Side-chain replacements in a nanobody against a phage gp6-like connector protein

The target is a phage gp6-like head-tail connector protein, a member of a family that helps join a bacteriophage's head to its tail. The binding site is largely helical and mixes aromatic, polar and charged side chains.

Target sequence: MLINIELIKQHCRIDHDSEDELLKQYESAAKKYIERQLDRNLYSDNVPEDDSKGLIAEPDIKQAMLMTIAHWYEHRESVVVGSITSTEIEEGVWRLIQPYRIMGV

Starting nanobody sequence: DVQLVESGGGLVQPGGSLRLSCAASGFTFGDYFMGWFRQAPGKEREFIGAILFDGSFTFYAISEKGRFTISRDNSKNTLYLQMNSLRPEDTAVYYCAKLPGLGFYGAEFYDYWGQGTLVTVSS

All structures here are computed models, and every binding outcome is predicted from them rather than measured. Residues are numbered sequentially along each chain, not by an antibody scheme.

In the starting complex, the binder's first variable loop, CDR1, meets target Arg36, Tyr33 and Trp72. CDR2 lies along the target helix from Gln25 to Arg36, CDR3 reaches target Tyr33, Trp72, His75, Ser86 and Glu90, and framework residue Ile62 rests on target Arg76 and Glu77. Each mutant is made from the best design so far, called the parent, and compared with it.

The first mutant is L52D/P100D/F109Y. In the parent, Leu52 in CDR2 rests against target Ala29 and Lys32, while in CDR3 Pro100 has no lasting contact and Phe109 lies on target Ser86. With these replacements, binding is expected to increase, and the mutant becomes the parent. Asp52 forms a salt bridge with target Lys32, Asp100 grazes target Glu90, and Tyr109 keeps the ring contact while adding a hydrogen bond to target His71. Either new polar interaction could help, but the three effects cannot be separated.

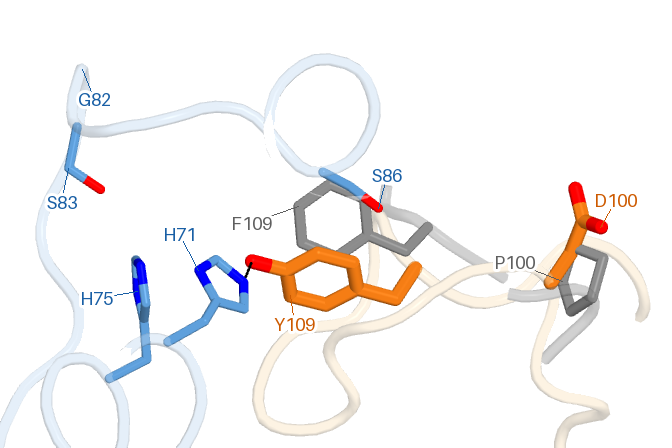
F109Y and P100D with target His71, His75 and Ser86, showing old side chains in gray, new ones in orange and target residues in blue. Each close-up shows one of several predicted models, with close polar atoms joined by dashes; some don't hold up in repeat predictions, and the text doesn't count them.

F53Y adds a hydroxyl to a CDR2 ring that lies against target Tyr33 and Arg36. This mutant should bind about as avidly as the parent, which stays in place. Tyr53 contacts target Lys32 and Arg36, apparently trading one contact for another of similar worth.

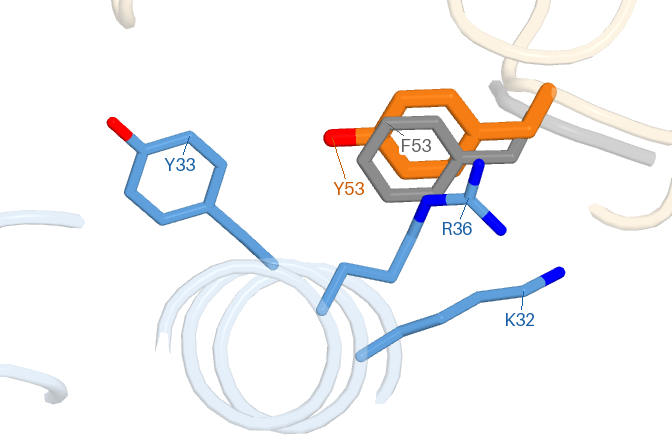
F53Y beside target Lys32, Tyr33 and Arg36.

L102D puts an acid in CDR3, where Leu102 nestles among target Tyr33, Thr68, Ile89 and Glu90 and makes backbone hydrogen bonds to target Trp72 and Glu90. The predicted outcome is a large loss of binding. The mutant cannot be placed reliably on the target. A carboxylate probably pays heavily for shedding water in this partly nonpolar pocket, and target Glu90 may repel it.

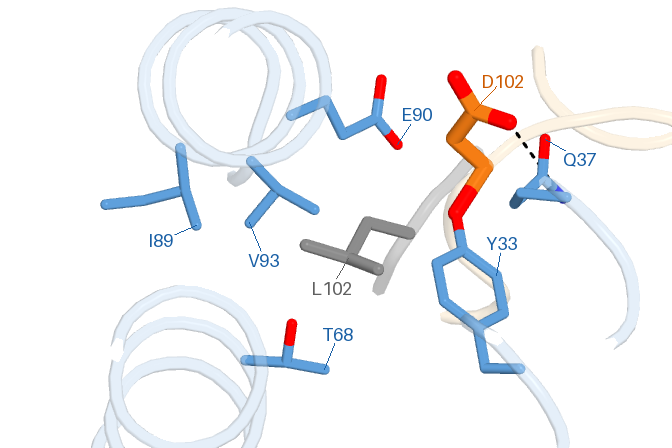
L102D among target Tyr33, Thr68, Ile89 and Glu90.

F57L replaces a CDR2 ring that sits on target Gln25, Ser28 and Ala29 with a smaller, branched side chain. Owing to F57L, the complex is predicted to strengthen, and this mutant becomes the parent. The binder shifts: Leu57 meets target Gln25 and Tyr26, Ser56 hydrogen-bonds to target Gln25, and Phe33 reaches target Trp72, although Asp52 loses its salt bridge. Leucine may let the loop settle more comfortably against the helix.

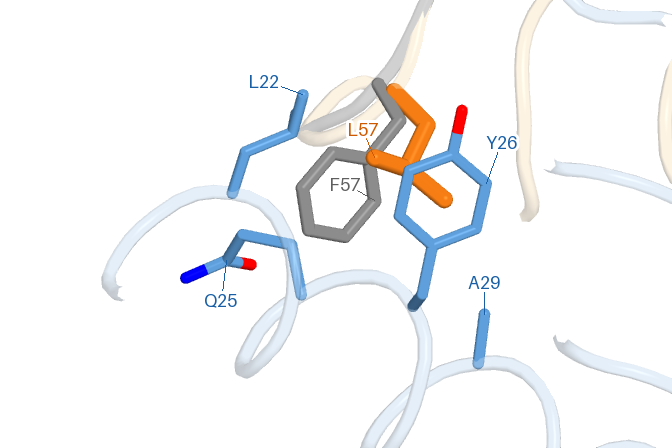
F57L near target Gln25, Tyr26 and Ala29, with the old binder laid onto the new pose.

Y105N changes a CDR3 tyrosine that lies against target His71 and His75 and hydrogen-bonds to His71 and the backbone of target Ser86. Once this replacement is made, binding is expected to fall far below the parent's. Asn105 touches target Ser78 instead, and binder Gly103 loses a backbone hydrogen bond to target Ser86. Asparagine is likely too short to supply either the ring's surface or the hydroxyl's reach.

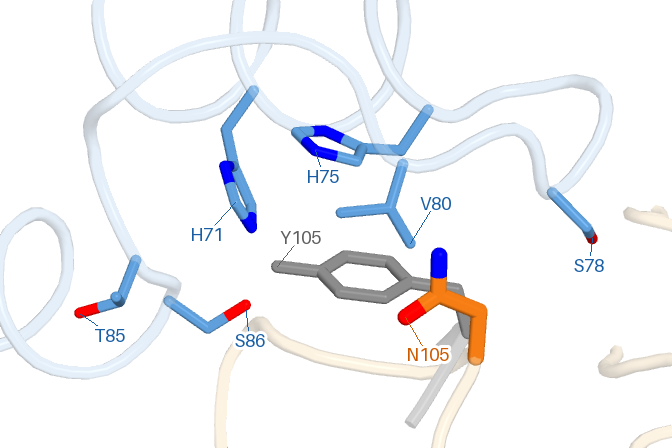
Y105N with target His71, His75, Ser78 and Ser86.

D52S/F53Y/D100S alters both CDR2 and CDR3. In the parent, Asp52 only brushes target Ala29, Phe53 covers target Ala29, Lys32 and Tyr33, and Asp100 has no stable partner. The mutant should bind less avidly than the parent. In a shifted pose, Ser52 still brushes target Ala29, Tyr53 hydrogen-bonds to target Ser28, and Ser100 makes a backbone hydrogen bond to target Gln37. Binder Phe59 and Ile62 lose packing, which may outweigh the new bonds, though no single replacement can be blamed.

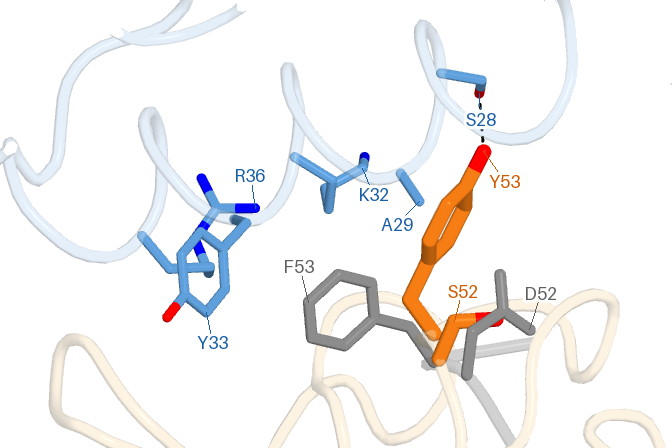
F53Y and D52S with target Ser28, Ala29, Lys32 and Tyr33.

F104V removes a CDR3 ring that leans on target Trp72 and His75. The computed outcome is a loss of binding. Val104 scarcely reaches target Trp72, which suggests that hydrophobic character alone is not enough here and that the side chain must extend to the target's rings.

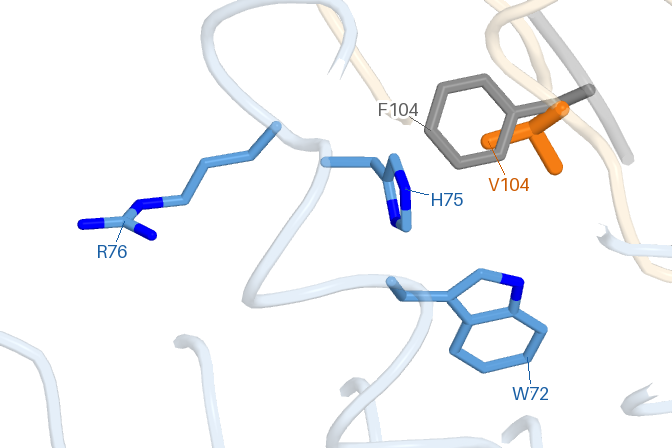
F104V beside target Trp72, His75 and Arg76.

D31T/Y32N/Y109R combines replacements in CDR1 and CDR3. Asp31 contacts target Arg36 through packing and a backbone hydrogen bond, Tyr32 grazes the same arginine, and Tyr109 rests on target Ser86. Owing to these replacements, the modelled complex weakens greatly. No dependable arrangement of the two proteins emerges, so contacts cannot show which change is responsible.

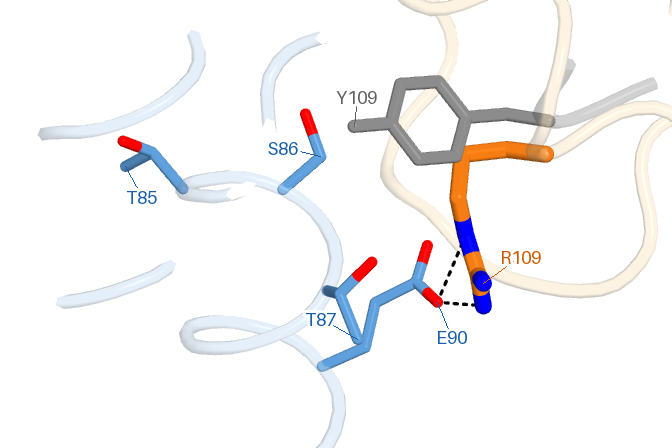
Y109R with target Thr85, Ser86, Thr87 and Glu90.

L102F places an aromatic ring where the parent's leucine contacts target Tyr33, Thr68, Trp72 and Glu90. With this replacement, binding is expected to decrease sharply. The binder's position becomes uncertain. Since phenylalanine is also hydrophobic, the likely problem is shape: a larger, rigid ring may not fit the space that leucine fills.

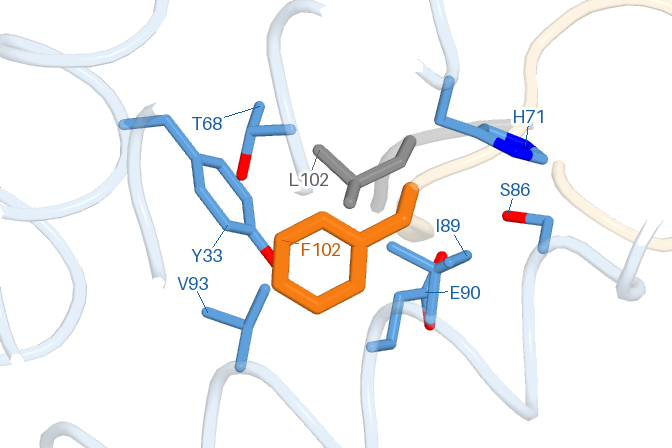
L102F laid onto the parent's pose, among target Tyr33, Thr68, Ile89 and Glu90.

F53V shortens the CDR2 side chain that spans target Ala29, Lys32 and Tyr33. The mutant should bind far less avidly than the parent. It yields no trustworthy complex, but valine plausibly leaves bare much of the helix surface that the ring covers.

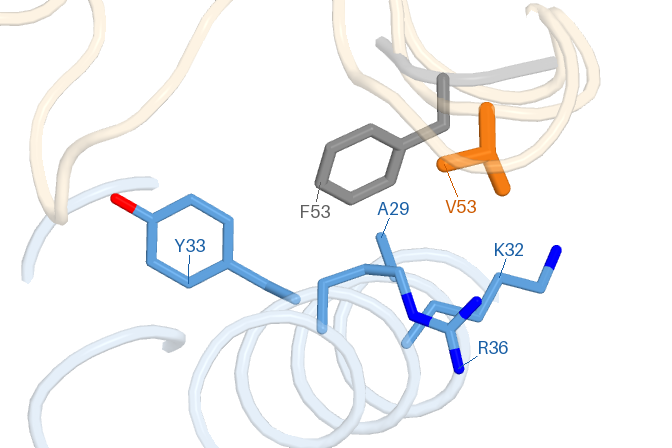
F53V beside target Ala29, Lys32, Tyr33 and Arg36.

D31E/Y32R/F104W changes the two CDR1 residues next to target Arg36, along with the CDR3 ring on target Trp72 and His75. The predicted outcome is a loss of binding. Glu31 makes only glancing contact with target Arg36, Arg32 finds no steady partner, and Trp104 keeps the old ring's contacts while adding target Arg76. A looser hold by CDR1 may be the cause, but the effect of tryptophan alone remains unknown.

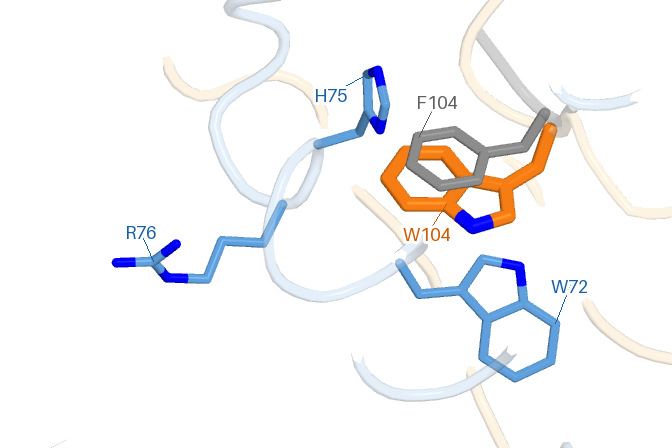
F104W beside target Trp72, His75 and Arg76.

Y32N, on its own, replaces the CDR1 tyrosine that just brushes target Arg36. Owing to Y32N, the complex is predicted to weaken severely, and no reliable binding mode is found. So slight a contact does not explain the loss; the ring may instead support the binder's own loops. This replacement could by itself account for the result of D31T/Y32N/Y109R.

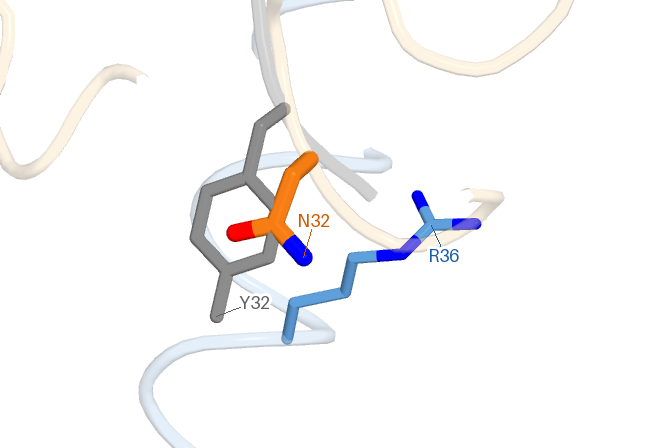
Y32N near target Arg36.

Y109V puts a small, branched side chain in place of the CDR3 ring on target Ser86. In this mutant, binding is expected to drop far below that of the parent. The model does not settle on a clear placement. Valine may be too short to reach the target or to brace CDR3 as a ring can.

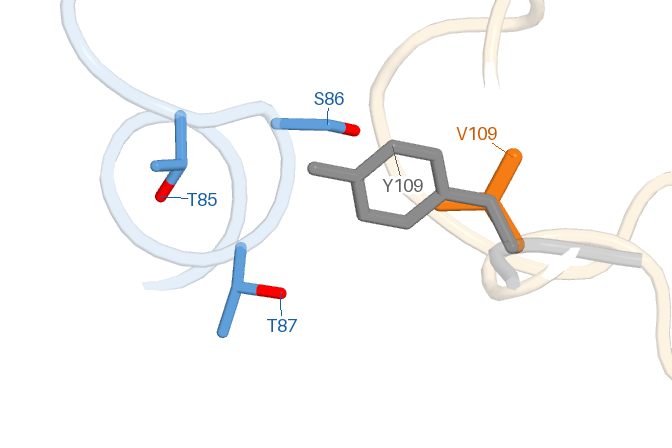
Y109V laid onto the parent's pose, near target Thr85, Ser86 and Thr87.

Y109Q puts a flexible, polar side chain at the same contact with target Ser86. The binder with Y109Q should bind much less avidly than the parent. Gln109 merely skims target Ser86, Thr87 and Glu90. Taken with the valine result, this suggests that neither polarity nor hydrophobicity substitutes for a broad aromatic face.

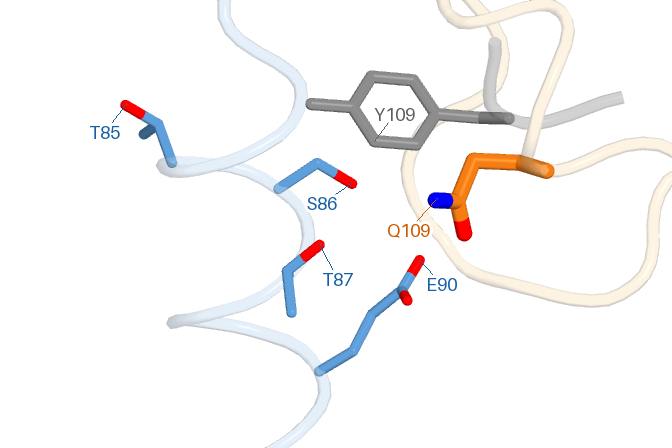
Y109Q with target Ser86, Thr87 and Glu90.

F59R brings a positive charge to CDR2, where Phe59 touches target Tyr26 and Arg76. The computed outcome is no real change in binding, and the parent keeps Phe59. Arg59 lies along target Leu22 and Tyr26, and Asp52 regains its salt bridge to target Lys32 while Ser56 lets go of target Gln25. Arginine's long side chain seems able to provide much of the ring's packing.

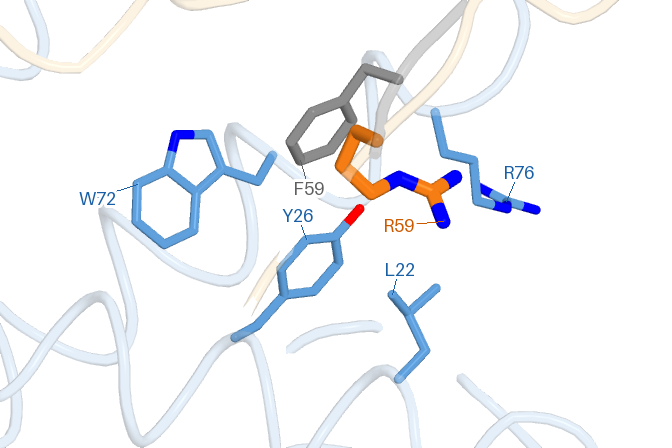
F59R among target Leu22, Tyr26, Trp72 and Arg76.

G101Y adds a ring in CDR3, where Gly101 lightly touches target Tyr33 and Glu90. As a result of G101Y, the modelled complex weakens greatly, and its geometry is uncertain. There may be no room for a large side chain, or the loop may need a backbone shape that glycine adopts most easily.

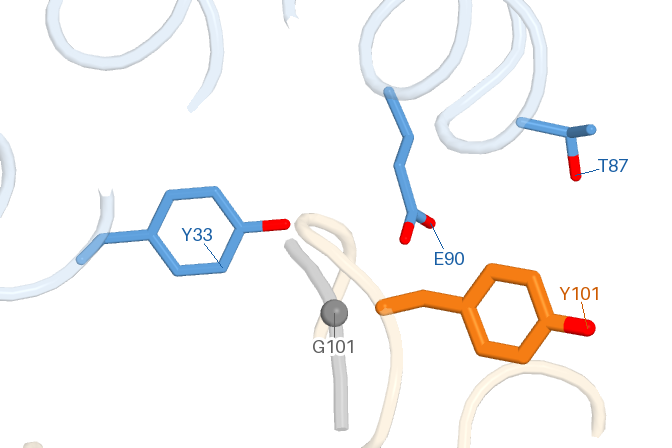
G101Y near target Tyr33, Thr87 and Glu90.

L102N substitutes a neutral amide of similar size for the leucine set among target Tyr33, Thr68, Trp72 and Glu90. Once it is introduced, binding is expected to decrease steeply, and no convincing complex forms in the model. Aspartate, phenylalanine and asparagine all fare badly here, so the pocket appears to select for both nonpolar character and leucine's shape.

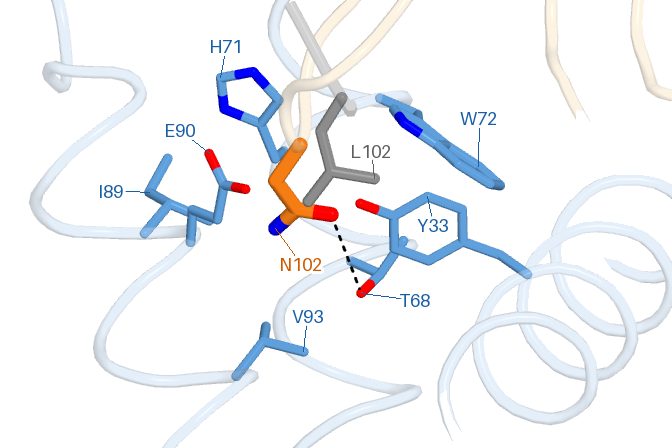
L102N among target Tyr33, Thr68, Trp72, Ile89 and Glu90.

F53Y is now made in the parent that carries Leu57, where Phe53 contacts target Ala29, Lys32 and Tyr33. This mutant should bind more avidly than the parent, and it takes over that role. The pose shifts, setting Tyr53 against target Lys32 and Arg36. Asp52 recovers its salt bridge to that lysine, and Ser56 moves its hydrogen bond there from target Gln25. Tyr53 shows no hydrogen bond to the target, so the benefit probably comes from reseating CDR2. The same replacement is neutral alongside Phe57 and part of a loss with D52S/D100S, so its value appears to depend on its neighbors.

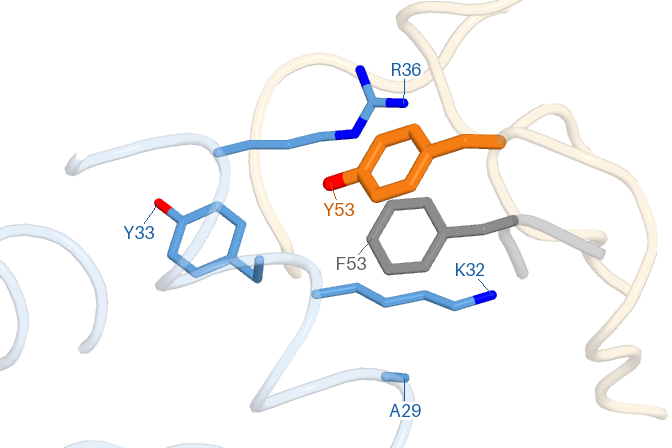
F53Y with target Ala29, Lys32, Tyr33 and Arg36.

Y53E exchanges the ring lying on target Lys32 and Arg36 for an acid. The predicted outcome is a large loss of binding, with no well-defined placement of the binder. Although glutamate complements the charge of both target residues, this result and F53V suggest that the position depends on a flat ring lying along their long side chains.

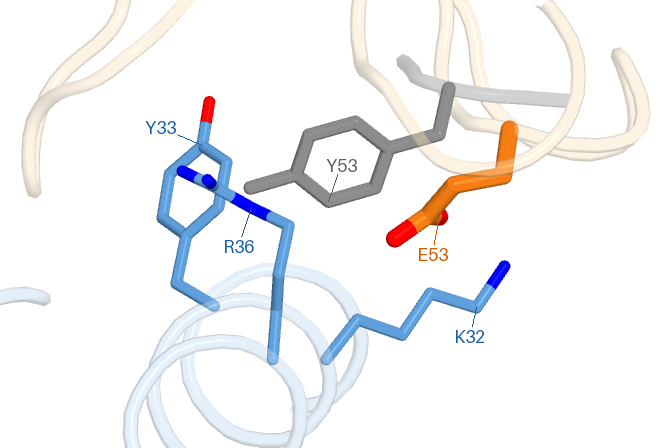
Y53E beside target Lys32, Tyr33 and Arg36.

The best design overall carries L52D/F53Y/F57L/P100D/F109Y. It is predicted to bind far better than the starting nanobody, and its interface is modelled with confidence.

Final nanobody sequence: DVQLVESGGGLVQPGGSLRLSCAASGFTFGDYFMGWFRQAPGKEREFIGAIDYDGSLTFYAISEKGRFTISRDNSKNTLYLQMNSLRPEDTAVYYCAKLDGLGFYGAEYYDYWGQGTLVTVSS

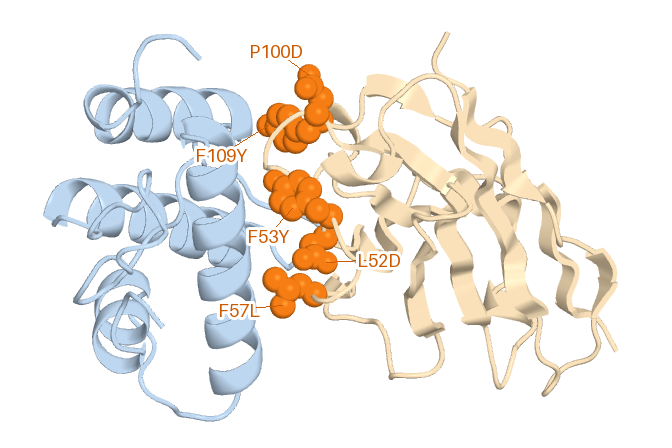
The whole final complex, with the target in pale blue, the binder in pale orange and the side chains of L52D/F53Y/F57L/P100D/F109Y as orange spheres.

Against this target, the predictions favor a CDR3 built around Leu102, which fills the space among target Tyr33, Thr68, Ile89 and Glu90. They favor glycine just before it and aromatic residues after it: Phe104 on target Tyr26 and Trp72, Tyr105 against those rings and target His75, and Tyr109 on target Ser86. In CDR2, they favor a ring at position 53, preferably tyrosine when leucine occupies 57, with Asp52, Asp54 and Ser56 gathered around target Lys32. Position 59 is more permissive, accepting phenylalanine or arginine. In CDR1, they favor keeping Tyr32 despite its minimal contact, next to Asp31, which pairs with target Arg36.

The predictions disfavor polar or bulkier residues at binder position 102, a large side chain at 101, and smaller, nonaromatic replacements for the rings at 32, 53, 104, 105 and 109. Acidic residues appear to suit the target's Lys32 and Arg36 when they flank the ring at position 53, but not when they take its place.